The surface this binder covers, on a helix-turn-helix domain-containing protein from Moorena, is a hydrophobic patch formed mostly by helices. Arginines and acidic residues line its rim, and a short, tyrosine-rich strand lies to one side. The binder is a 90-residue miniprotein that sets its first helix against the patch, with loops and strands reaching the edges. All structures and effects here are model predictions, unverified by experiment.

Target sequence: MERLEQLGQQREPKQENSYPYPITEREQILIRLYSYYQLGMTPQRFYQKWDVTQKDIALICSCSAHTVNGWFNTTRRCYPPTAAHLRHLAIMDFLLEDFETIPRELLDRLCLKEDRMVN

Starting binder: GRPITVSDLTDEEALDVLEATLLVKIALRSNLPDRFISRQGDLTLVFIRDPPPDPDLNPWTVHIERDGVRLIAHITVDKNGKISLALERQ

A model of the two together, with the target as the first chain:
């Protein structure tokens, strides 16, 4: 759905654009005004869809379990999930659902070593 | 541009490419325009649907820009939802 956001600036490409960029400046402006897509999934939808704990969500979002608990606590006000938190949940949802469709080399690249050492 | 492989990507670039593949699949399922843009922080993704060489294929060109560094991902989704990927660096 359309987002009513401040786009910040009009993009006016320089004359040196030699890339195959087939959309016009007008079309770019229209896309910004009527369609501005950010990848995101709420913790509530993720928790409802997958059999995961709040601790699992904290790992996916790279934050504390206390922070995640605040997202689910209806009686306390807390900071909402950031755009980064929502992005990580959406990416994990995609991985859990569709990993067979993704090139294996890309999946292997994303599963790079995790440093579990405490420094 | 210069062709590259997935092994040439940084971790962050690999996540950006994965997001591009996800958004292409969303665009196909949700009747999004043949051209659209996604902006998140310093990341800009510009999606352009290419003419299909075959009615069973859905080729897209996605320009991925972060902090002045630009990749192009050629993402093709077949009739079964499988993704073929070709990358080049600008």
């Amino acid at each position: 759905m359309e987002r009513l956001e401040q786009l910040g600036q009009q993009r006016e490409p320089k004359q040196e654009n030699s890339y195959p960029y087939p959309i016009t400046e007008r079309e770019q402006i229209l896309i910004r005004l009527y369609s501005y897509y950010q990848l995101g999934m709420t913790p509530q939808r993720f928790y409802q869809k997958w059999d995961v704990t709040q601790k699992d969500i904290a790992l996916i979002c790279s934050c504390s379990a206390h922070t995640v608990n605040g997202w689910f606590n209806t009686t306390r006000r807390c900071y909402p999930p950031t755009a980064a938190h929502l992005r990580h949940l959406a990416i994990m949802d995609f991985l859990l659902e569709d990993f067979e469709t993704i090139p294996r080399e890309l999946l292997d690249r994303l599963c790079l070593k995790e440093d579990r050492m405490v420094n | 541009g210069r062709p590259i492989t997935v092994s040439d990507l940084t971790d962050e670039e690999a996540l950006d490419v994965l997001e591009a593949t996800l958004l292409v699949k969303i665009a196909l399922r949700s009747n999004l325009p043949d051209r659209f843009i996604s902006r998140q922080g310093d990341l800009t993704l510009v999606f352009i649907r290419d003419p299909p060489p075959d009615p069973d294929l859905n080729p897209w060109t996605v320009h991925i820009e972060r902090d002045g560094v630009r990749l192009i991902a050629h993402i093709t989704v077949d009739k079964n939802g499988k993704i073929s990927l070709a990358l080049e660096r600008q």

Each mutant is made from, and compared with, the best design so far, which I call the template. Replacements are always in the binder.

E19D with L22P is predicted to be very harmful. Both sit in the first helix, where E19 forms a salt bridge with target R87 and L22 rests against target L39 and F94. The model cannot place the mutant reliably. Proline probably disrupts the helix, and the shorter aspartate may struggle to reach the arginine, but the two effects cannot be separated.

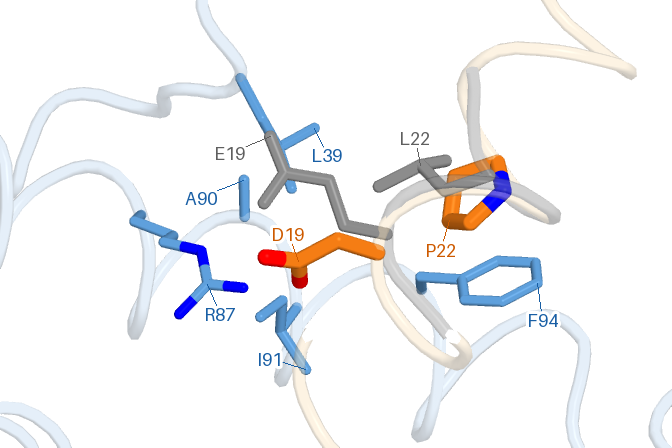
E19D and L22P overlaid on the template's pose near target L39, R87 and F94, with old side chains gray, new ones orange and target residues blue. Here and below, any dashes link polar atoms that lie close in one sampled model; a bond that most other predictions lack is treated as absent in the text.

S7A is predicted to be harmless but brings no gain, so the template stays. This loop serine only grazes target R109, and alanine makes no lasting contact. The binder shifts and its L18 loses contact with target I91, apparently at little cost.

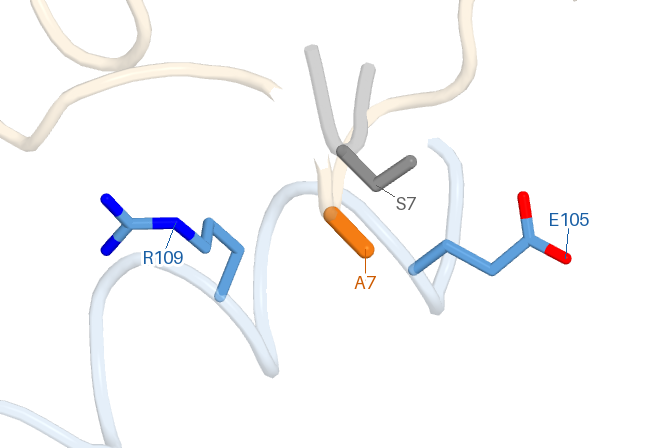
S7A beside target E105 and R109.

The calculation strongly disfavors A14E with G81S. Binder A14, in the first helix, lies against target R109 and L110, while G81, in the fifth strand, just brushes target T101. No dependable bound arrangement emerges. A glutamate near an arginine may look attractive, but here it plausibly pushes a charge into a tight, partly nonpolar space. The serine could also contribute.

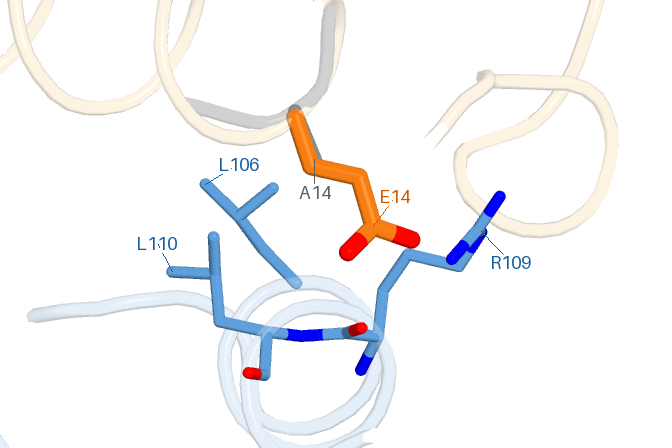
A14E overlaid on the template's pose, with target L106, R109 and L110.

L18Y with Q90Y is much less likely to bind, by the model. Binder L18 points from the first helix into the middle of the patch, among target I91, F94, L95, I102, L106 and L110, whereas the terminal Q90 has no stable partner. The mutant has no reliable placement. I suspect position 18, where a bulky ring and a hydroxyl would have to fit a space that suits leucine.

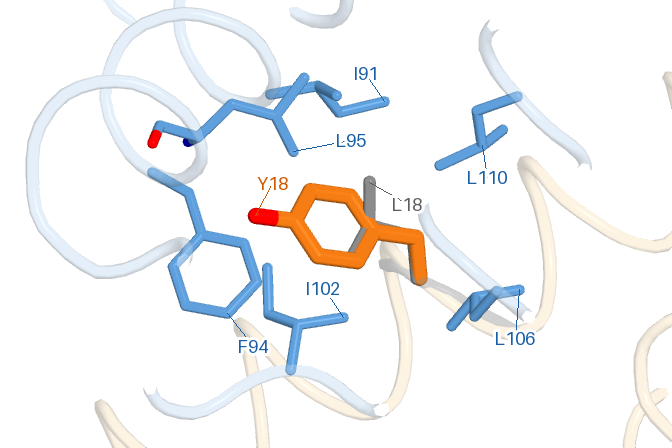
L18Y overlaid on the template's pose among target I91, F94, L95, L106 and L110.

L85M is predicted to impair binding. The leucine, in the fifth strand, only skims target P103 and L106, yet with methionine the model is unsure where the binder sits. Such light contacts do not explain the loss, though leucine may help support the binder's own fold.

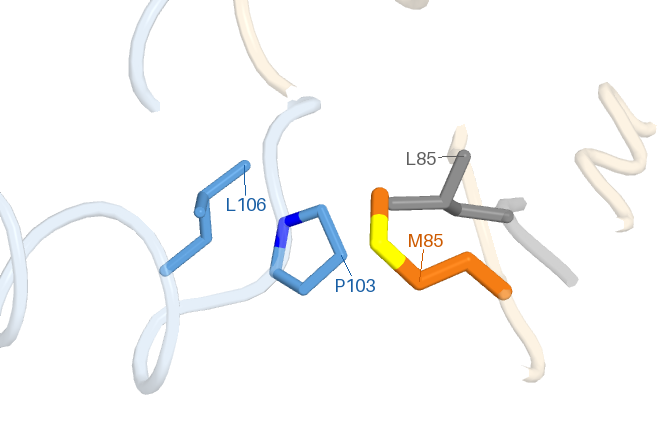
L85M near target P103 and L106.

Combining D16Y and I83Q is predicted to be severely damaging. In the template, D16 on the first helix pairs with target R87. I83 on the fifth strand makes a backbone hydrogen bond to target T101 and lays its side chain against T101 and P103. The mutant gives no trustworthy complex. It gives up both a complementary charge and a hydrophobic side chain, and either loss could matter.

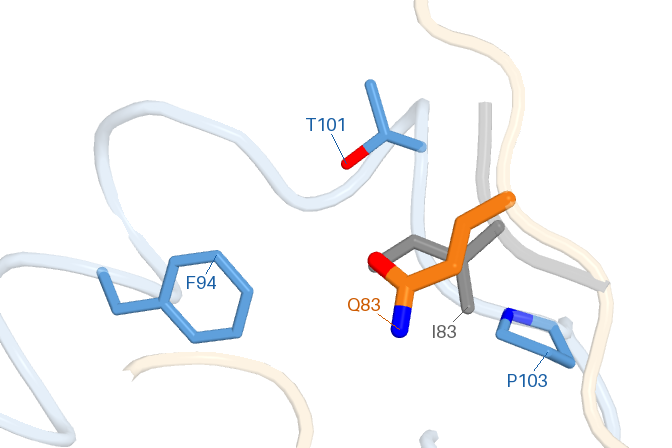
I83Q overlaid on the template's pose, with target F94, T101 and P103.

T21M is predicted to improve binding greatly, and this mutant becomes the template. Threonine at this first-helix position hardly reaches target F94, while methionine lies against F94, P103 and L106. Its long, flexible, nonpolar side chain seems to fill space that the short polar one leaves empty. Elsewhere, binder Q40 gains contact with target A83, and binder L15, V17 and K25 lose their packing against target L110, L106 and F94, respectively. Since this is a single replacement, the gain can be assigned to it.

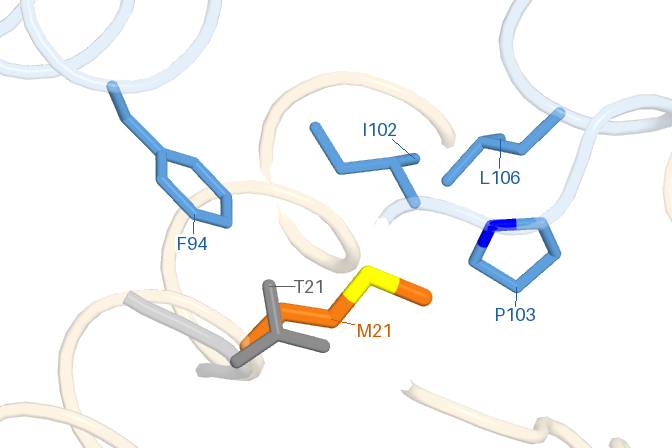
T21M with target F94, I102, P103 and L106.

L22A with S30E is favored by the calculation, and both are carried forward. Alanine at 22 keeps the contact with target F94 but lets go of L39, which binder L23 now picks up, and binder L18 gains packing against target F94. Position 30, further along the same helix, has no persistent target contact before or after. A smaller residue at 22 may let its neighbors settle against the patch, although an indirect effect of the glutamate cannot be excluded.

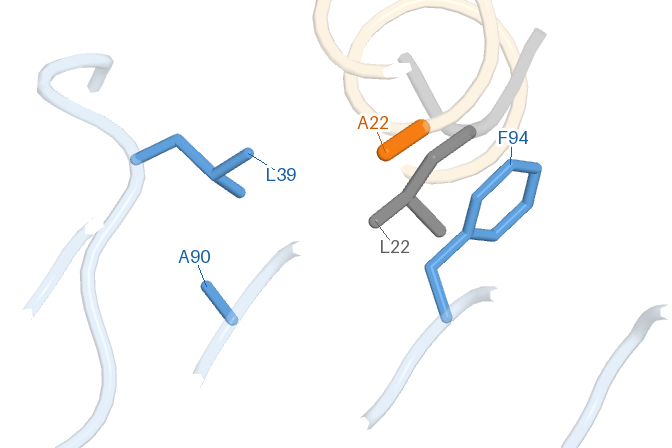
L22A facing target L39, A90 and F94.

A22R with Q40D is predicted to be very harmful. The template's A22 sits against target F94, and Q40, on the first strand, hydrogen bonds to the backbone of target A83 while touching A83 and R87. The model finds no convincing fit for the mutant. Arginine would bring bulk and charge to a nonpolar spot, and aspartate lacks both the reach of glutamine and its hydrogen bond donor.

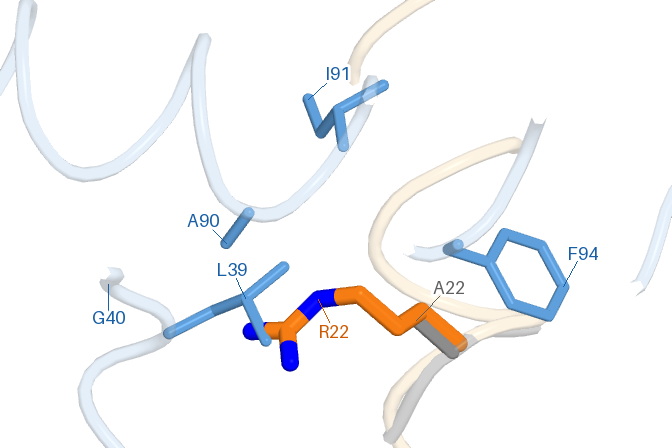
A22R overlaid on the template's pose near target L39, A90, I91 and F94.

By the model, M21V with I26A is far less likely to bind. M21 spans target F94, P103 and L106, while I26, on the same helix, is only at the fringe of target L39. There is no reliable complex to inspect. Valine is short and beta-branched like the earlier threonine, which suggests that position 21 needs length as well as hydrophobicity, though trimming I26 may add to the loss.

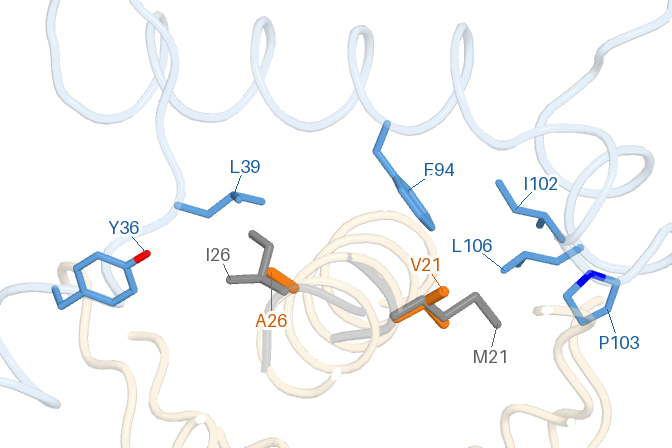
M21V and I26A overlaid on the template's pose, with target L39, F94, P103 and L106.

A22H with Q40D is strongly disfavored by the calculation. Histidine touches target L39 and F94, and the aspartate hydrogen bonds to target Q38 in place of glutamine's bond to A83. The binder shifts: its R39 meets target Y36, but its E19 loses packing against target R87 and its L23 leaves target L39. New contacts evidently need not make up for old ones. Because Q40D accompanies both histidine and arginine at 22, it could account for much of either result.

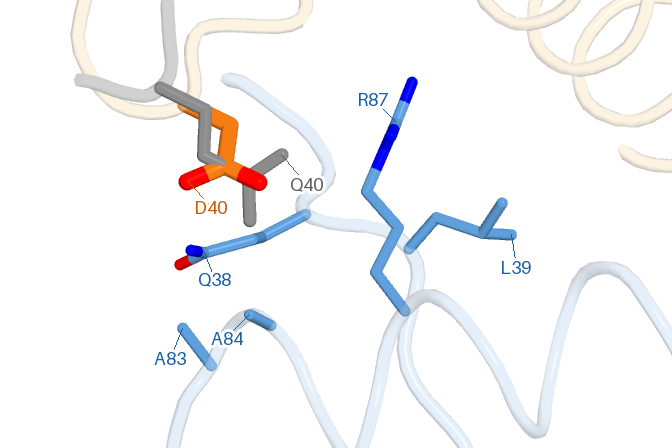
Q40D among target Q38, L39, A83 and R87.

A14V with R66W is predicted to be advantageous, and the pair enters the template. Alanine at 14 touches target L110 in the outgoing template, whereas valine lies against L106 and R109. As the binder shifts, a backbone hydrogen bond to target R109 passes from binder T10 to V6, and binder L18 and Q40 lose contact with target F94 and R87, respectively. A modest nonpolar enlargement seems to suit position 14. Position 66, in the third strand, has no steady partner as either residue, but its arginine lies near target R87 in the starting design, so removing that positive charge might also help.

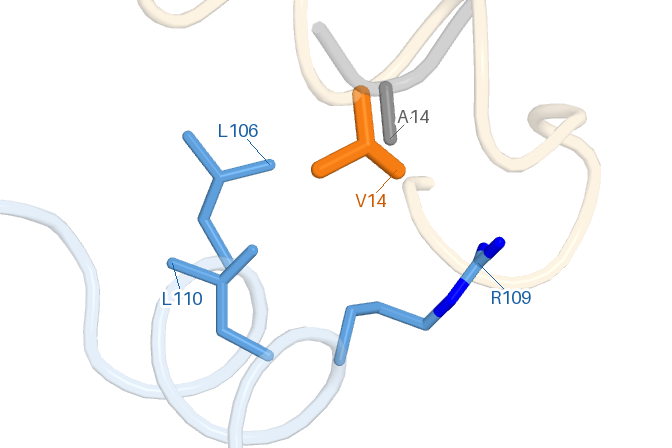
A14V against target L106, R109 and L110.

K25M is predicted to impair binding. This first-helix lysine makes a salt bridge with target D98 and a hydrogen bond to T101, and methionine trades both for a glancing touch on F94. Binder R29 takes over the pairing with target D98, and the backbone of binder L15 gains a hydrogen bond to target R87, but these apparently fall short. This part of the rim seems to call for a charged partner.

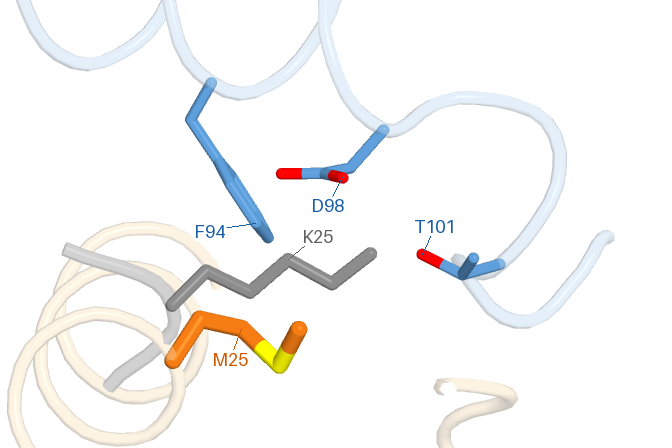
K25M beside target F94, D98 and T101.

The calculation disfavors E19V. Valine keeps the glutamate's packing against target L39 and R87 and adds I91, but it cannot form the salt bridge to R87. The binder moves, and its D16 also loses its bridge to that arginine, although binder Q40 gains a hydrogen bond there. The likely lesson is that extra nonpolar contact does not repay leaving target R87 without its acidic partners.

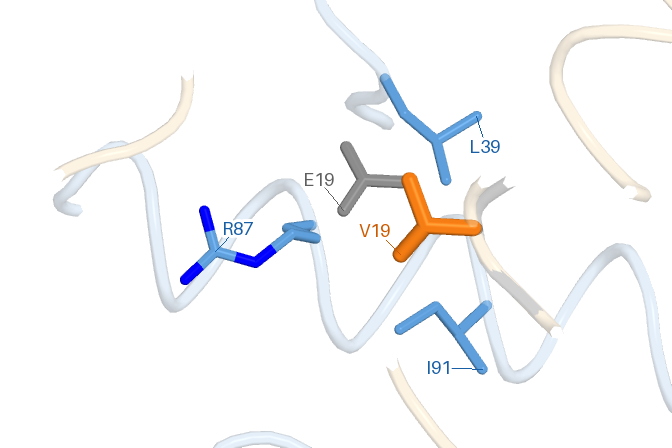
E19V with target L39, R87 and I91.

I37T is predicted to be tolerated, with no advantage, so isoleucine stays. This first-strand residue pairs through its backbone with target S35 and Y37. Threonine keeps the bond to Y37 but not to S35, and in the shifted complex binder R39 touches target Y36. Both side chains are beta-branched and comfortable in strands, which may be why the pairing partly survives.

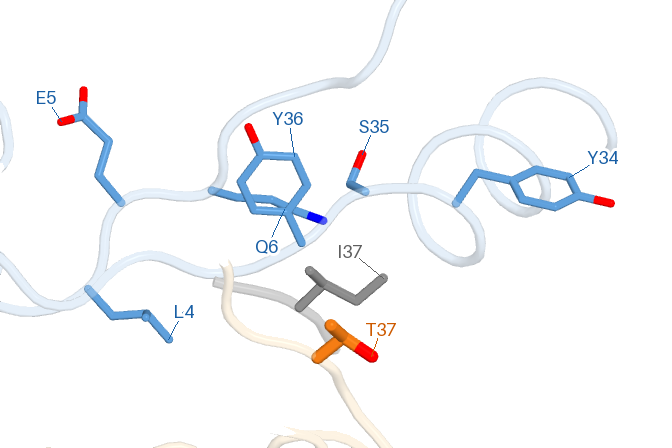
I37T near target L4, Y34, S35 and Y36.

G81D is neither more nor less likely to bind, by the model, and is not kept. Aspartate, like glycine, makes only marginal contact with target T101. That tolerance hints that A14E is the more costly half of the earlier pair with G81S, though serine is never tested alone.

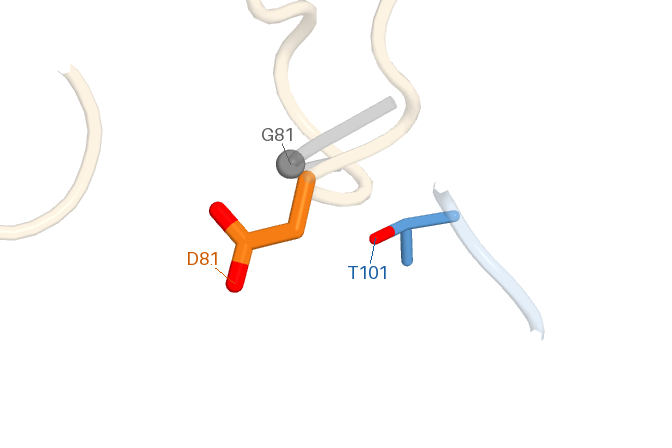
G81D next to target T101.

L15F with I83L is predicted to be neutral, leaving the template unchanged. Phenylalanine at 15, in the first helix, keeps target I91 and adds L110. Leucine at 83 preserves the backbone bond and packing with target T101, while exchanging P103 for F94 and I102. Binder V14 meanwhile loses target L106. Both sites seem to accept another hydrophobic residue, though opposing effects could be cancelling.

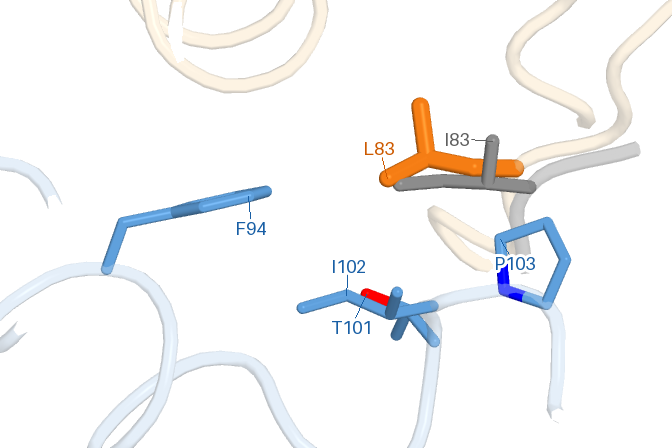
I83L among target F94, T101, I102 and P103.

L18R with R70K is predicted to be highly damaging. Binder L18 is surrounded by target I91, L95, L106 and L110, while R70, in the fourth strand, has no regular target contact. The model cannot settle on a bound position. Burying a charge among those hydrophobic residues is a likelier cause than the conservative change at 70.

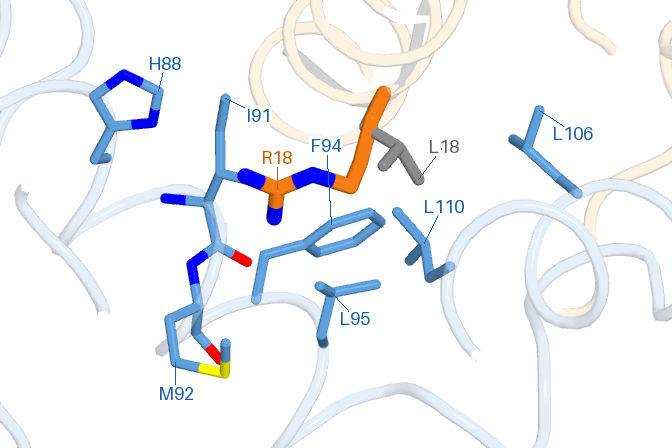
L18R overlaid on the template's pose among target I91, L95, L106 and L110.

The best design overall carries A14V, T21M, L22A, S30E and R66W. By the model it is far more likely to bind than the start, and its interface is predicted with confidence.

Final binder: GRPITVSDLTDEEVLDVLEAMALVKIALRENLPDRFISRQGDLTLVFIRDPPPDPDLNPWTVHIEWDGVRLIAHITVDKNGKISLALERQ

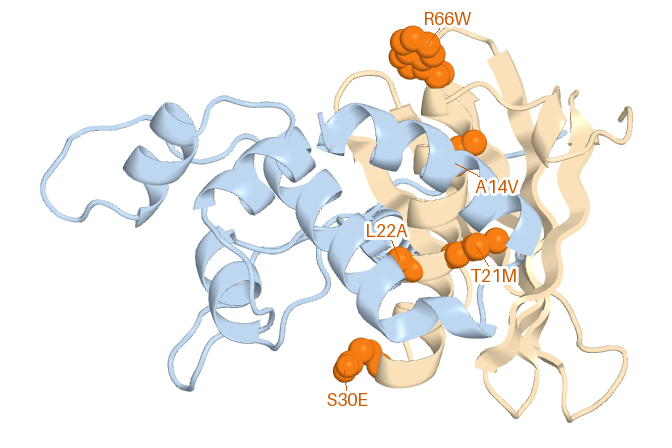
The whole final complex, with the target pale blue, the binder pale orange and side chains that differ from the start as orange spheres.

For this target, the predictions favor a helix with a closely fitted nonpolar face. That means leucine at binder position 18, in the middle of the patch, and a long hydrophobic side chain at 21, where methionine reaches target F94, P103 and L106 and gives the clearest single gain. Smaller nonpolar residues, valine at 14 and alanine at 22, appear to suit the flanks, although each arrives with a second replacement.

Around that core, the predictions favor complementary charges: binder D16 and E19 for target R87, binder K25 for target D98, and binder D11, which is never varied, for target R109. Backbone hydrogen bonds from binder positions 37 and 83 hold the edges, with isoleucine or threonine accepted at 37 and isoleucine or leucine at 83. Binder L85, and probably Q40, are worth keeping. The model disfavors trading the salt bridges at 19 and 25 for nonpolar contact. On the less certain evidence of paired replacements, it also argues against charge at 14 or 18, tyrosine at 18, valine at 21, glutamine at 83, and proline or a large polar side chain at 22.